# Side-chain changes in a minibinder for cytochrome c

The target was cytochrome c from Alphaproteobacteria: MPQGFQEPPPRRRVRQAMPYRRLSALIAATTLAACAPGASDYEDPFIATGEVIALSGGQAGPAAACLTCHGIDGEGDGVETPRLAGLDEGYMLKQLNDYGAGLRPHDQMSPIARRLSDADRARVARYYARMPARAAAPAVPARAALIAEGRPIYHQGLPGQVVATCAACHGADGQGVGSANPQLTGQPPAYLAAQLRLWKNRDRRNDPLDAMGAVARPLSDRQIEAVSAYAASLPHPSPE

The starting design was a 66-residue minibinder: MSERERLDRIMLDILMDLIDEAERTGDERMMEAVRRLARRFAEEFPEIFGSLDDDEMEEVERFINA

Here is the predicted structure of the unmutated complex.
């Protein structure tokens, strides 16, 4: 009698994706040990870390890993994707929360943020905030004349301006002040200009008390480009 | 296994998943980002590759050098 068995086809070796459920379960298990100084040994710092989330995408999966767009050092892309490295932790956490809540809509960041838990958003924000503030070079460097045009807008505002200047909130050196006034140095000038246009057009409205909307609306398109070029050009930590 | 060996395994698994996803989609931006990550791991943490067999290591090397 023929056995009638075909040998099964040779199995292709298929690398299994890291079980993202294990990462999520370990992260979720870190909640609410408020009165317990002896936290469980199951709180593995290497699994429940911002680095693991940034590299793996956490519950959002590898297609949503932060490094794929923001760079392995959080440097951004010099065009549309901002630098995260060295930004204020509270600012980045607020933006992730606002993306996830629909208060700052964005085709890529909104679905990514929605899939991250509150704890994972906080962990990845802290991870990037602690990185050296190294930025990708702008894909299109701004011309010196445009930068010079932006300088008085940044420090002095427009003639007759009654709202605060960029420098008054973001610092004279663009260094940022707290979680509400992020660092502007080393950001892509095209990214900064795009954000000002979104505020001017009322497409971005997650700024407290309309503070950035009030700054952006009086600016012409040329003035937006100029002040963004100036702010992006301010000194920032350089790579070694 | 030690905590170091556990970390090495996690980081390797993350890298291999990223390589698989980049190759599956053909996304050029993702491919370049993952190549830069793989090169950094090979330069700074070569010990994480210690559990790969020769075929797996050749696959990683081809990906890096593509």
């Amino acid at each position: 009698m023929p056995q009638g068995f075909q040998e099964p086809p040779p199995r292709r070796r298929v690398r299994q994706a890291m079980p993202y459920r294990r990462l999520s379960a370990l992260i979720a298990a870190t909640t609410l040990a408020a009165c317990a100084p002896g936290a469980s040994d199951y709180e593995d710092p290497f699994i429940a870390t911002g680095e693991v989330i940034a590299l793996s995408g956490g519950q959002a999966g590898p297609a949503a890993a932060c490094l794929t767009c923001h760079g392995i050092d959080g440097e951004g892309d010099g065009v549309e994707t901002p630098r995260l490295a060295g930004l204020d932790e509270g600012y980045m956490l607020k933006q992730l929360n606002d993306y996830g809540a629909g208060l700052r809509p964005h085709d890529q960041m909104s679905p990514i943020a929605r899939r991250l838990s509150d704890a994972d958003r906080a962990r990845v924000a802290r991870y990037y905030a602690r990185m050296p503030a190294r930025a990708a070079a702008p894909a299109v460097p701004a011309r010196a004349a445009l930068i010079a045009e932006g300088r008085p807008i940044y420090h002095q505002g427009l003639p007759g301006q009654v709202v605060a200047t960029c420098a008054a909130c973001h610092g004279a050196d663009g260094q940022g002040v707290g979680s509400a006034n992020p660092q502007l140095t080393g950001q892509p000038p095209a990214y900064l200009a795009a954000q000002l246009r979104l505020w001017k057009n009322r497409d971005r409205r997650n700024d407290p008390l309309d503070a950035m909307g009030a700054v952006a609306r009086p600016l012409s398109d040329r003035q937006i480009e100029a002040v963004s070029a100036y702010a992006a050009s301010l000194p920032h930590p350089s790579p070694e | 296994m030690s905590e170091r060996e556990r970390l090495d395994r996690i980081m390797l698994d993350i890298l291999m998943d990223l390589i698989d996803e980049a190759e599956r989609t053909g996304d050029e931006r993702m491919m370049e980002a993952v190549r830069r990550l793989a090169r950094r791991f090979a330069e700074e943490f070569p010990e994480i590759f210690g559990s790969l067999d020769d075929d797996e290591m050749e696959e990683v090397e081809r990906f890096i050098n593509a």

Every structure and binding outcome here came from computation, not from experiment.

## Around helix 1

The first mutant, L12Q in the binder's helix 1, was predicted to be beneficial and became the best design so far. Neither leucine nor glutamine held a steady contact with the target. However, the binder shifted, and its Arg29 gained a salt bridge to the target's Asp77, so the benefit may have been indirect. L12Q was carried forward.

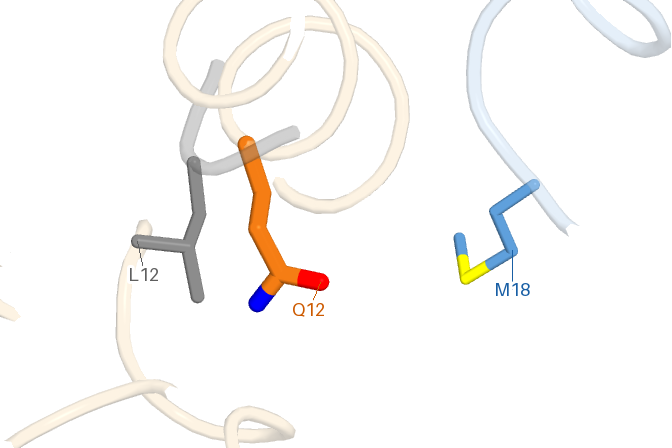
L12Q near the target's Met18, with the old side chain in gray, the new one in orange and the target in blue. The close-ups each come from a single predicted structure, whose polar contacts are dashed; the description keeps to bonds found in a majority of the models.

With M11L, one position earlier, computed binding went down sharply. The binder's Met11 had rested against the target's Glu51 and Leu55, whereas the mutant could not be placed reliably. Leucine is also hydrophobic, but its shorter, branched side chain may not fit where flexible methionine did.

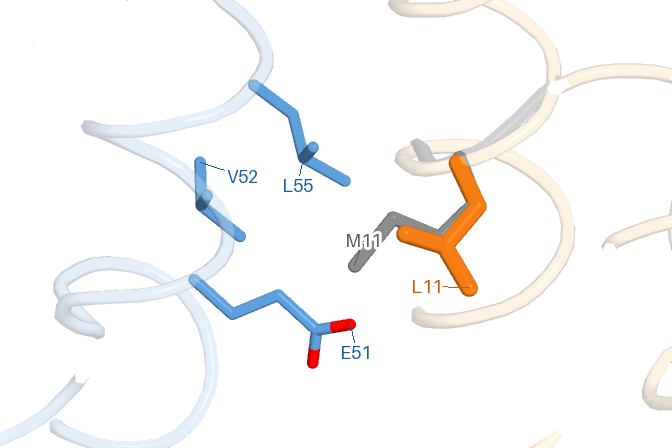
M11L overlaid on the earlier pose, with the target's Glu51, Val52 and Leu55.

I14L/A33G, spanning helices 1 and 2, was predicted to be strongly deleterious. The binder's Ile14 had sat against the target's Val52, Leu55 and Ser56, while Ala33 had grazed the target's Leu67, Thr68 and Ile72. No convincing complex emerged. Leucine branches differently from isoleucine, and glycine tends to loosen helices, so either change could have been responsible.

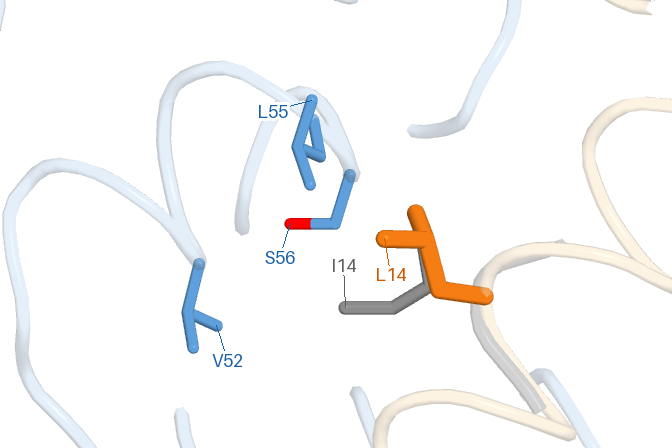
I14L overlaid on the earlier pose, with the target's Val52, Leu55 and Ser56.

D17S, in helix 1, was predicted to be neutral and was not kept. The binder's Asp17 had leaned on the target's Pro19 and Tyr20, while serine only brushed the target's Pro62. The binder moved and brought its Met30 against the target's Ala63, perhaps making up the difference.

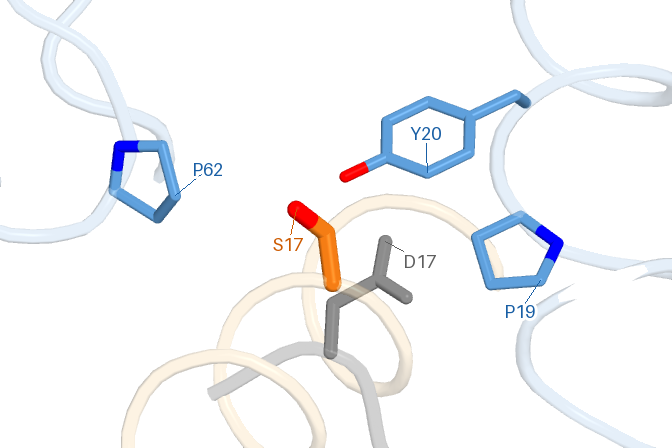
D17S with the target's Pro19, Tyr20 and Pro62.

At the same position, D17E sent computed binding far down. Where aspartate had met the target's Pro19 and Tyr20, glutamate left the binder's placement uncertain. Since small, uncharged serine was tolerated, a short side chain probably mattered more here than a negative charge.

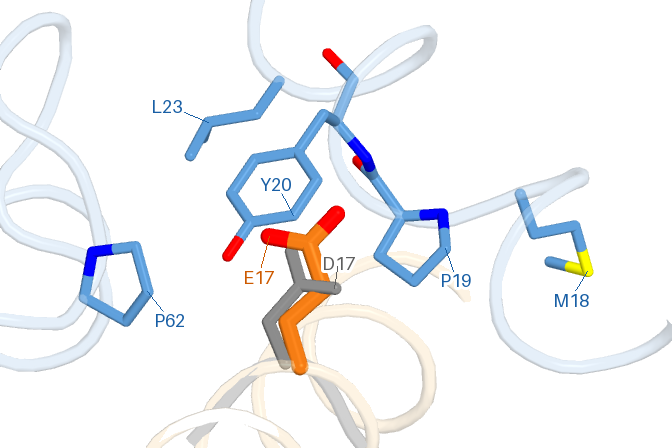
D17E overlaid on the earlier pose, with target residues including Pro19, Tyr20 and Pro62.

R4I, near the start of helix 1, was predicted to be highly deleterious. The binder's Arg4 had no lasting target partner, yet the mutant lacked a dependable bound structure. The contacts did not explain this loss.

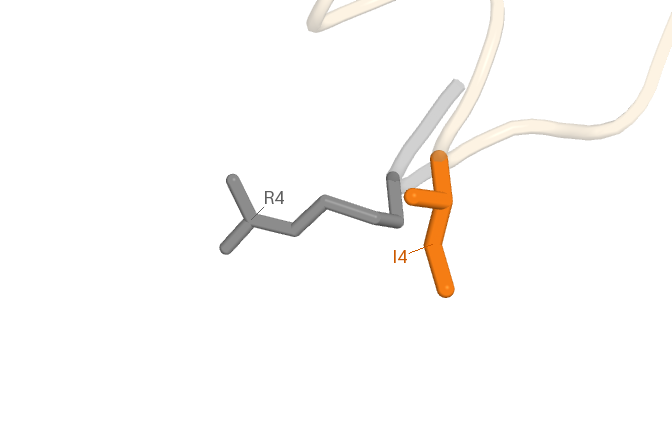
R4I overlaid on the earlier pose, with no target residue close enough to draw.

## Helix 2 and the periphery

Computed binding went down steeply with R29Y in helix 2. The binder's Arg29 had lain against the target's Asp77 in a salt bridge, and had hydrogen-bonded to the target's Thr81 and Cys69 backbone. With tyrosine, no clear binding mode appeared. A rigid, neutral ring probably could not replace arginine's positive charge and fan of hydrogen-bond donors.

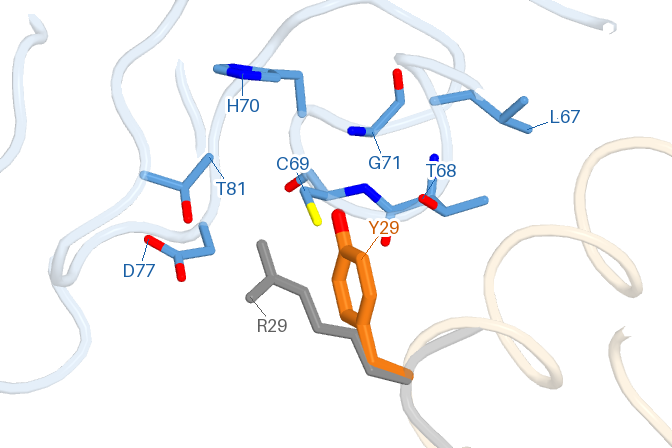
R29Y overlaid on the earlier pose, with target residues including Cys69, Asp77 and Thr81.

A33F/D55V, in helices 2 and 4, was predicted to be severely deleterious. Both original residues had made only glancing contact, Ala33 with the target's Leu67, Thr68 and Ile72, and Asp55 with the target's Arg11. The mutant had no trustworthy placement. Phenylalanine may have crowded the target's loop and helix surface, though its effect could not be separated from valine's.

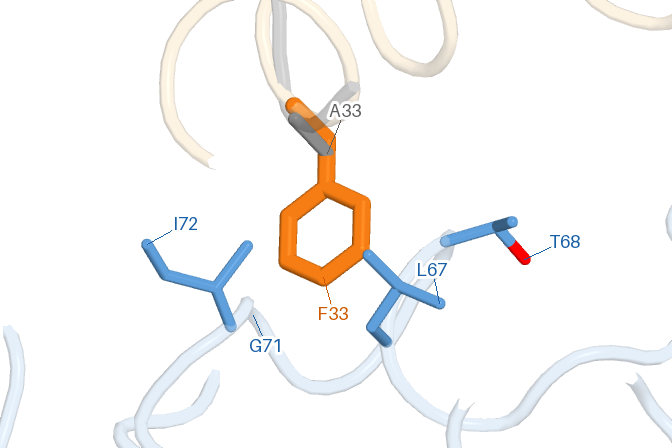
A33F overlaid on the earlier pose, with the target's Leu67, Thr68, Gly71 and Ile72.

E23K reversed a charge late in helix 1, and computed binding went far down. The binder's Glu23 had no steady target contact, and the mutant complex was too uncertain to interpret. Repulsion between lysine and the target's nearby Arg15 was one possibility, but no lost contact accounted for the result.

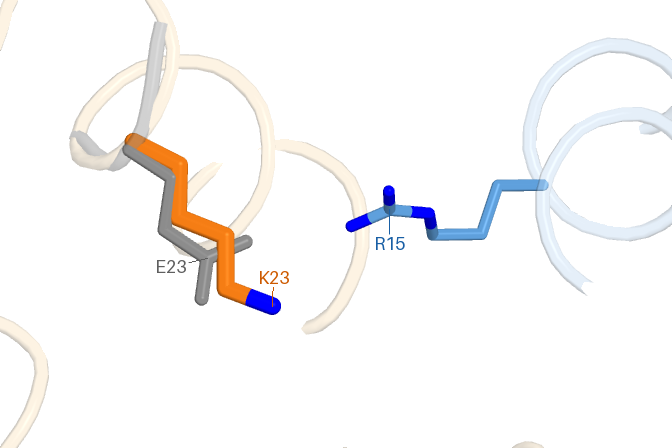
E23K overlaid on the earlier pose, with the target's Arg15.

The pair R36M/E58I, in helices 2 and 4, was predicted to be strongly deleterious. The binder's Arg36 had lain along the target's Ile72 and formed salt bridges with its Asp73 and Glu75, while the binder's Glu58 had no regular partner. The mutant could not be positioned with confidence. Methionine cannot form salt bridges, making R36M the likelier cause, although it was not tried alone.

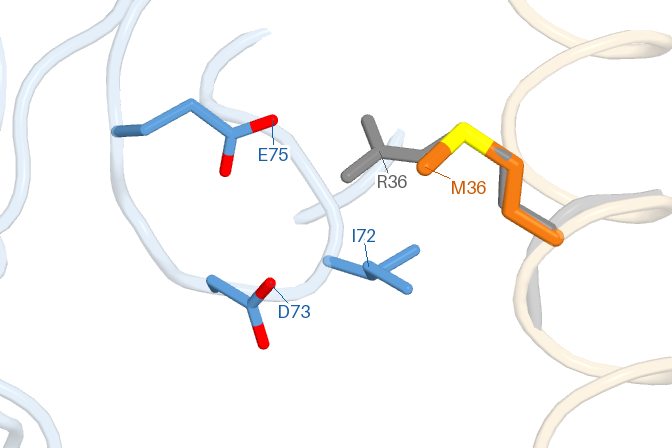
R36M overlaid on the earlier pose, with the target's Ile72, Asp73 and Glu75.

With Q12N/R62K, in helices 1 and 4, computed binding went down heavily. Neither Gln12 nor Arg62 of the binder had consistently touched the target, and both changes were chemically conservative, yet no reliable complex resulted. The contacts offered no explanation, and the L12Q mutant remained the best design so far.

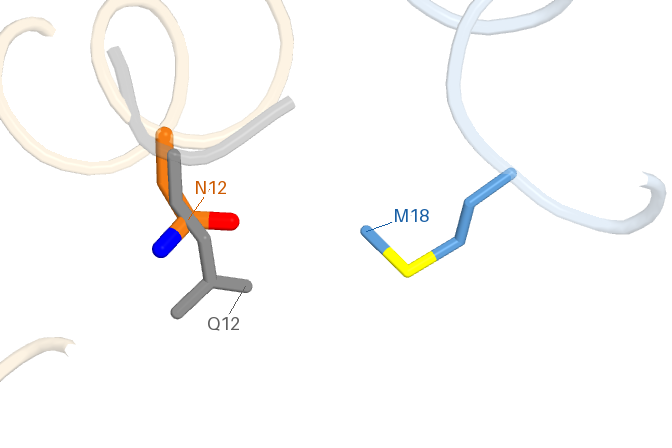
Q12N overlaid on the earlier pose, with the target's Met18.

## The loop after helix 2

F45R/F49L, in the binder's loop and helix 3 respectively, was predicted to be strongly beneficial. Neither phenylalanine had steadily engaged the target, nor did the new Leu49, but Arg45 formed a salt bridge with the target's Glu51. Meanwhile, the binder's Asp17 lost contact with the target's Tyr20. The new charge pair plausibly drove the gain, though Leu49 may have contributed through the binder's own packing. Both changes joined L12Q in the best design so far.

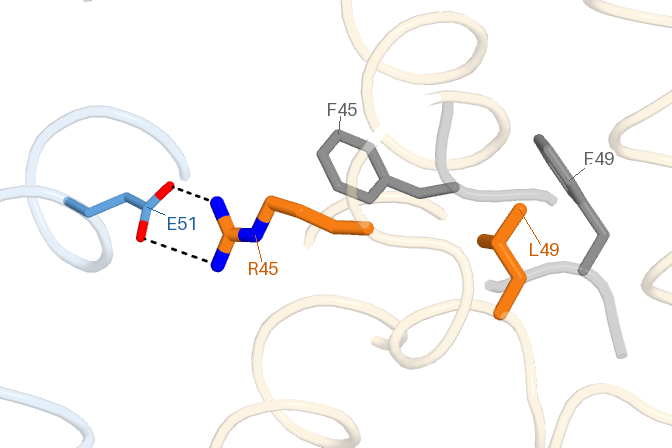
F45R/F49L with the target's Glu51.

R45G/R62M, in the loop and helix 4, brought computed binding down sharply. Glycine removed the side chain that had paired with the target's Glu51, whereas the binder's Arg62 had no stable contact to lose. The mutant had no well-defined position on the target. This was consistent with a useful salt bridge, but a floppier loop or the methionine could also have mattered.

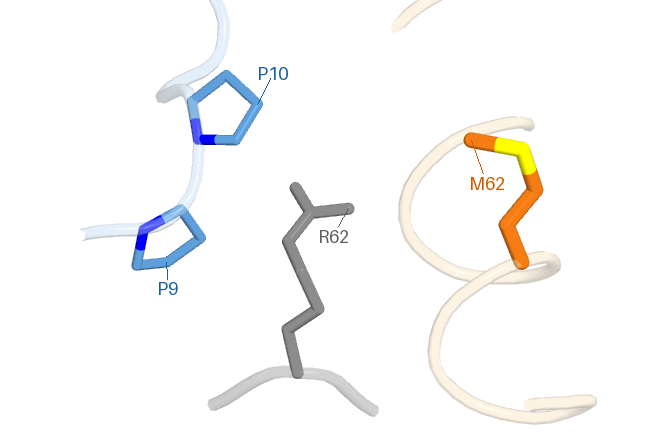
R62M overlaid on the earlier pose, with the target's Pro9 and Pro10.

## Across the helical faces

A33L, alone in helix 2, was predicted to be deleterious. Leucine pressed against the target's Leu67, Thr68 and Ile72, which alanine had only skimmed, and the binder shifted. Its Arg45 gained contact with the target's Tyr42, but its Glu3 and Leu7 left the target's Phe46, and its Arg29 lost the salt bridge to the target's Asp77. Extra bulk seemed to buy local packing at the expense of contacts elsewhere.

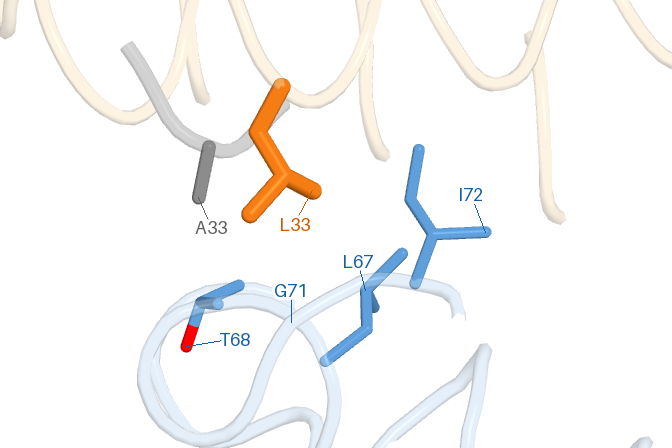
A33L with the target's Leu67, Thr68, Gly71 and Ile72.

M16E/E56W, in helices 1 and 4, was predicted to be neutral and was not carried forward. The binder's Met16 had just grazed the target's Arg15, and glutamate made no steady contact in its place. Position 56 had no consistent partner before or after. The binder shifted and its Leu7 left the target's Phe46, apparently at little net cost.

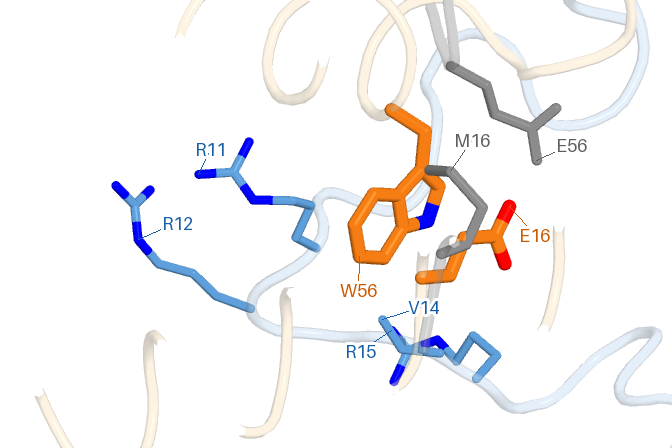
M16E/E56W with the target's Arg11, Arg12, Val14 and Arg15.

Computed binding went far down with D13P/R36K, in helices 1 and 2. The binder's Asp13 had lightly touched the target's Leu23 and Leu26, whereas proline met the target's Pro37 in an altered pose. Lys36 only brushed the target's Ile72 and lacked arginine's salt bridges to Asp73 and Glu75. The binder's Ile19, Met31 and Arg35 gained contacts with the target's Tyr20, but its Glu3 and Leu7 lost the target's Phe46, and its Met11 lost the target's Glu51. Proline may have distorted helix 1, and lysine may have lacked arginine's reach, but their effects could not be separated.

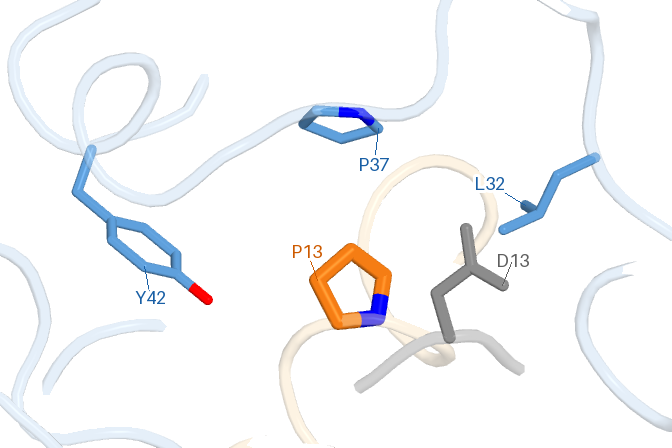
D13P with the old binder overlaid on the new pose, beside the target's Leu32, Pro37 and Tyr42.

## The whole interface

The best design overall carried L12Q/F45R/F49L, and its computed binding was far above that of the start: MSERERLDRIMQDILMDLIDEAERTGDERMMEAVRRLARRFAEERPEILGSLDDDEMEEVERFINA

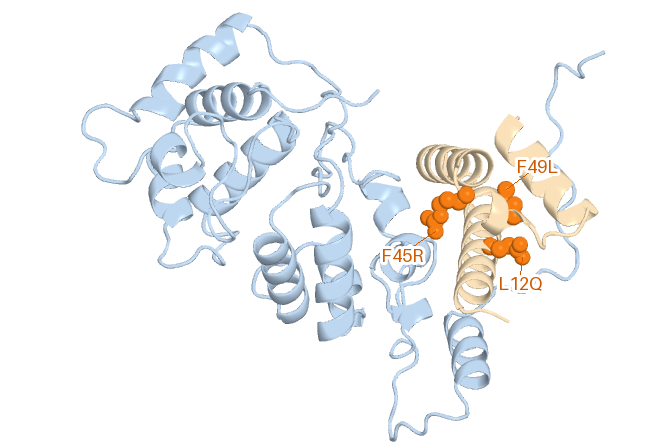
The final complex, with the target in pale blue, the binder in pale orange and the side chains that differ from the start as orange spheres.

The predictions favored a hydrophobic binder face flanked by charged side chains. In the confidently modelled final complex, the binder's Leu7 and Ile10 covered the target's Phe46, Ile27 and Ile47, and its Met11 and Ile14 met the target helix bearing Val52 and Leu55. The binder's Leu18, Met30 and Leu37 extended that face across the target's Pro62, Leu67 and Thr68.

Against the target's acidic residues, the predictions favored arginine. The binder's Arg29 paired with Asp77, Arg36 with Asp73 and Glu75, Arg40 with Asp73, and Arg45 with Glu51. In the opposite arrangement, the binder's Asp20 paired with the target's Arg15.

Elsewhere on the binder, they favored methionine over leucine at 11, glutamine at 12, a short side chain at 17 and alanine at 33. They disfavored bulk at 33 and tyrosine at 29 and, on the weaker evidence of paired changes, replacing Arg36 or Arg45 or putting glycine or proline into the contacting helices. They also favored keeping Arg4 and Glu23, where single changes greatly lowered computed binding even though neither residue had a steady target partner.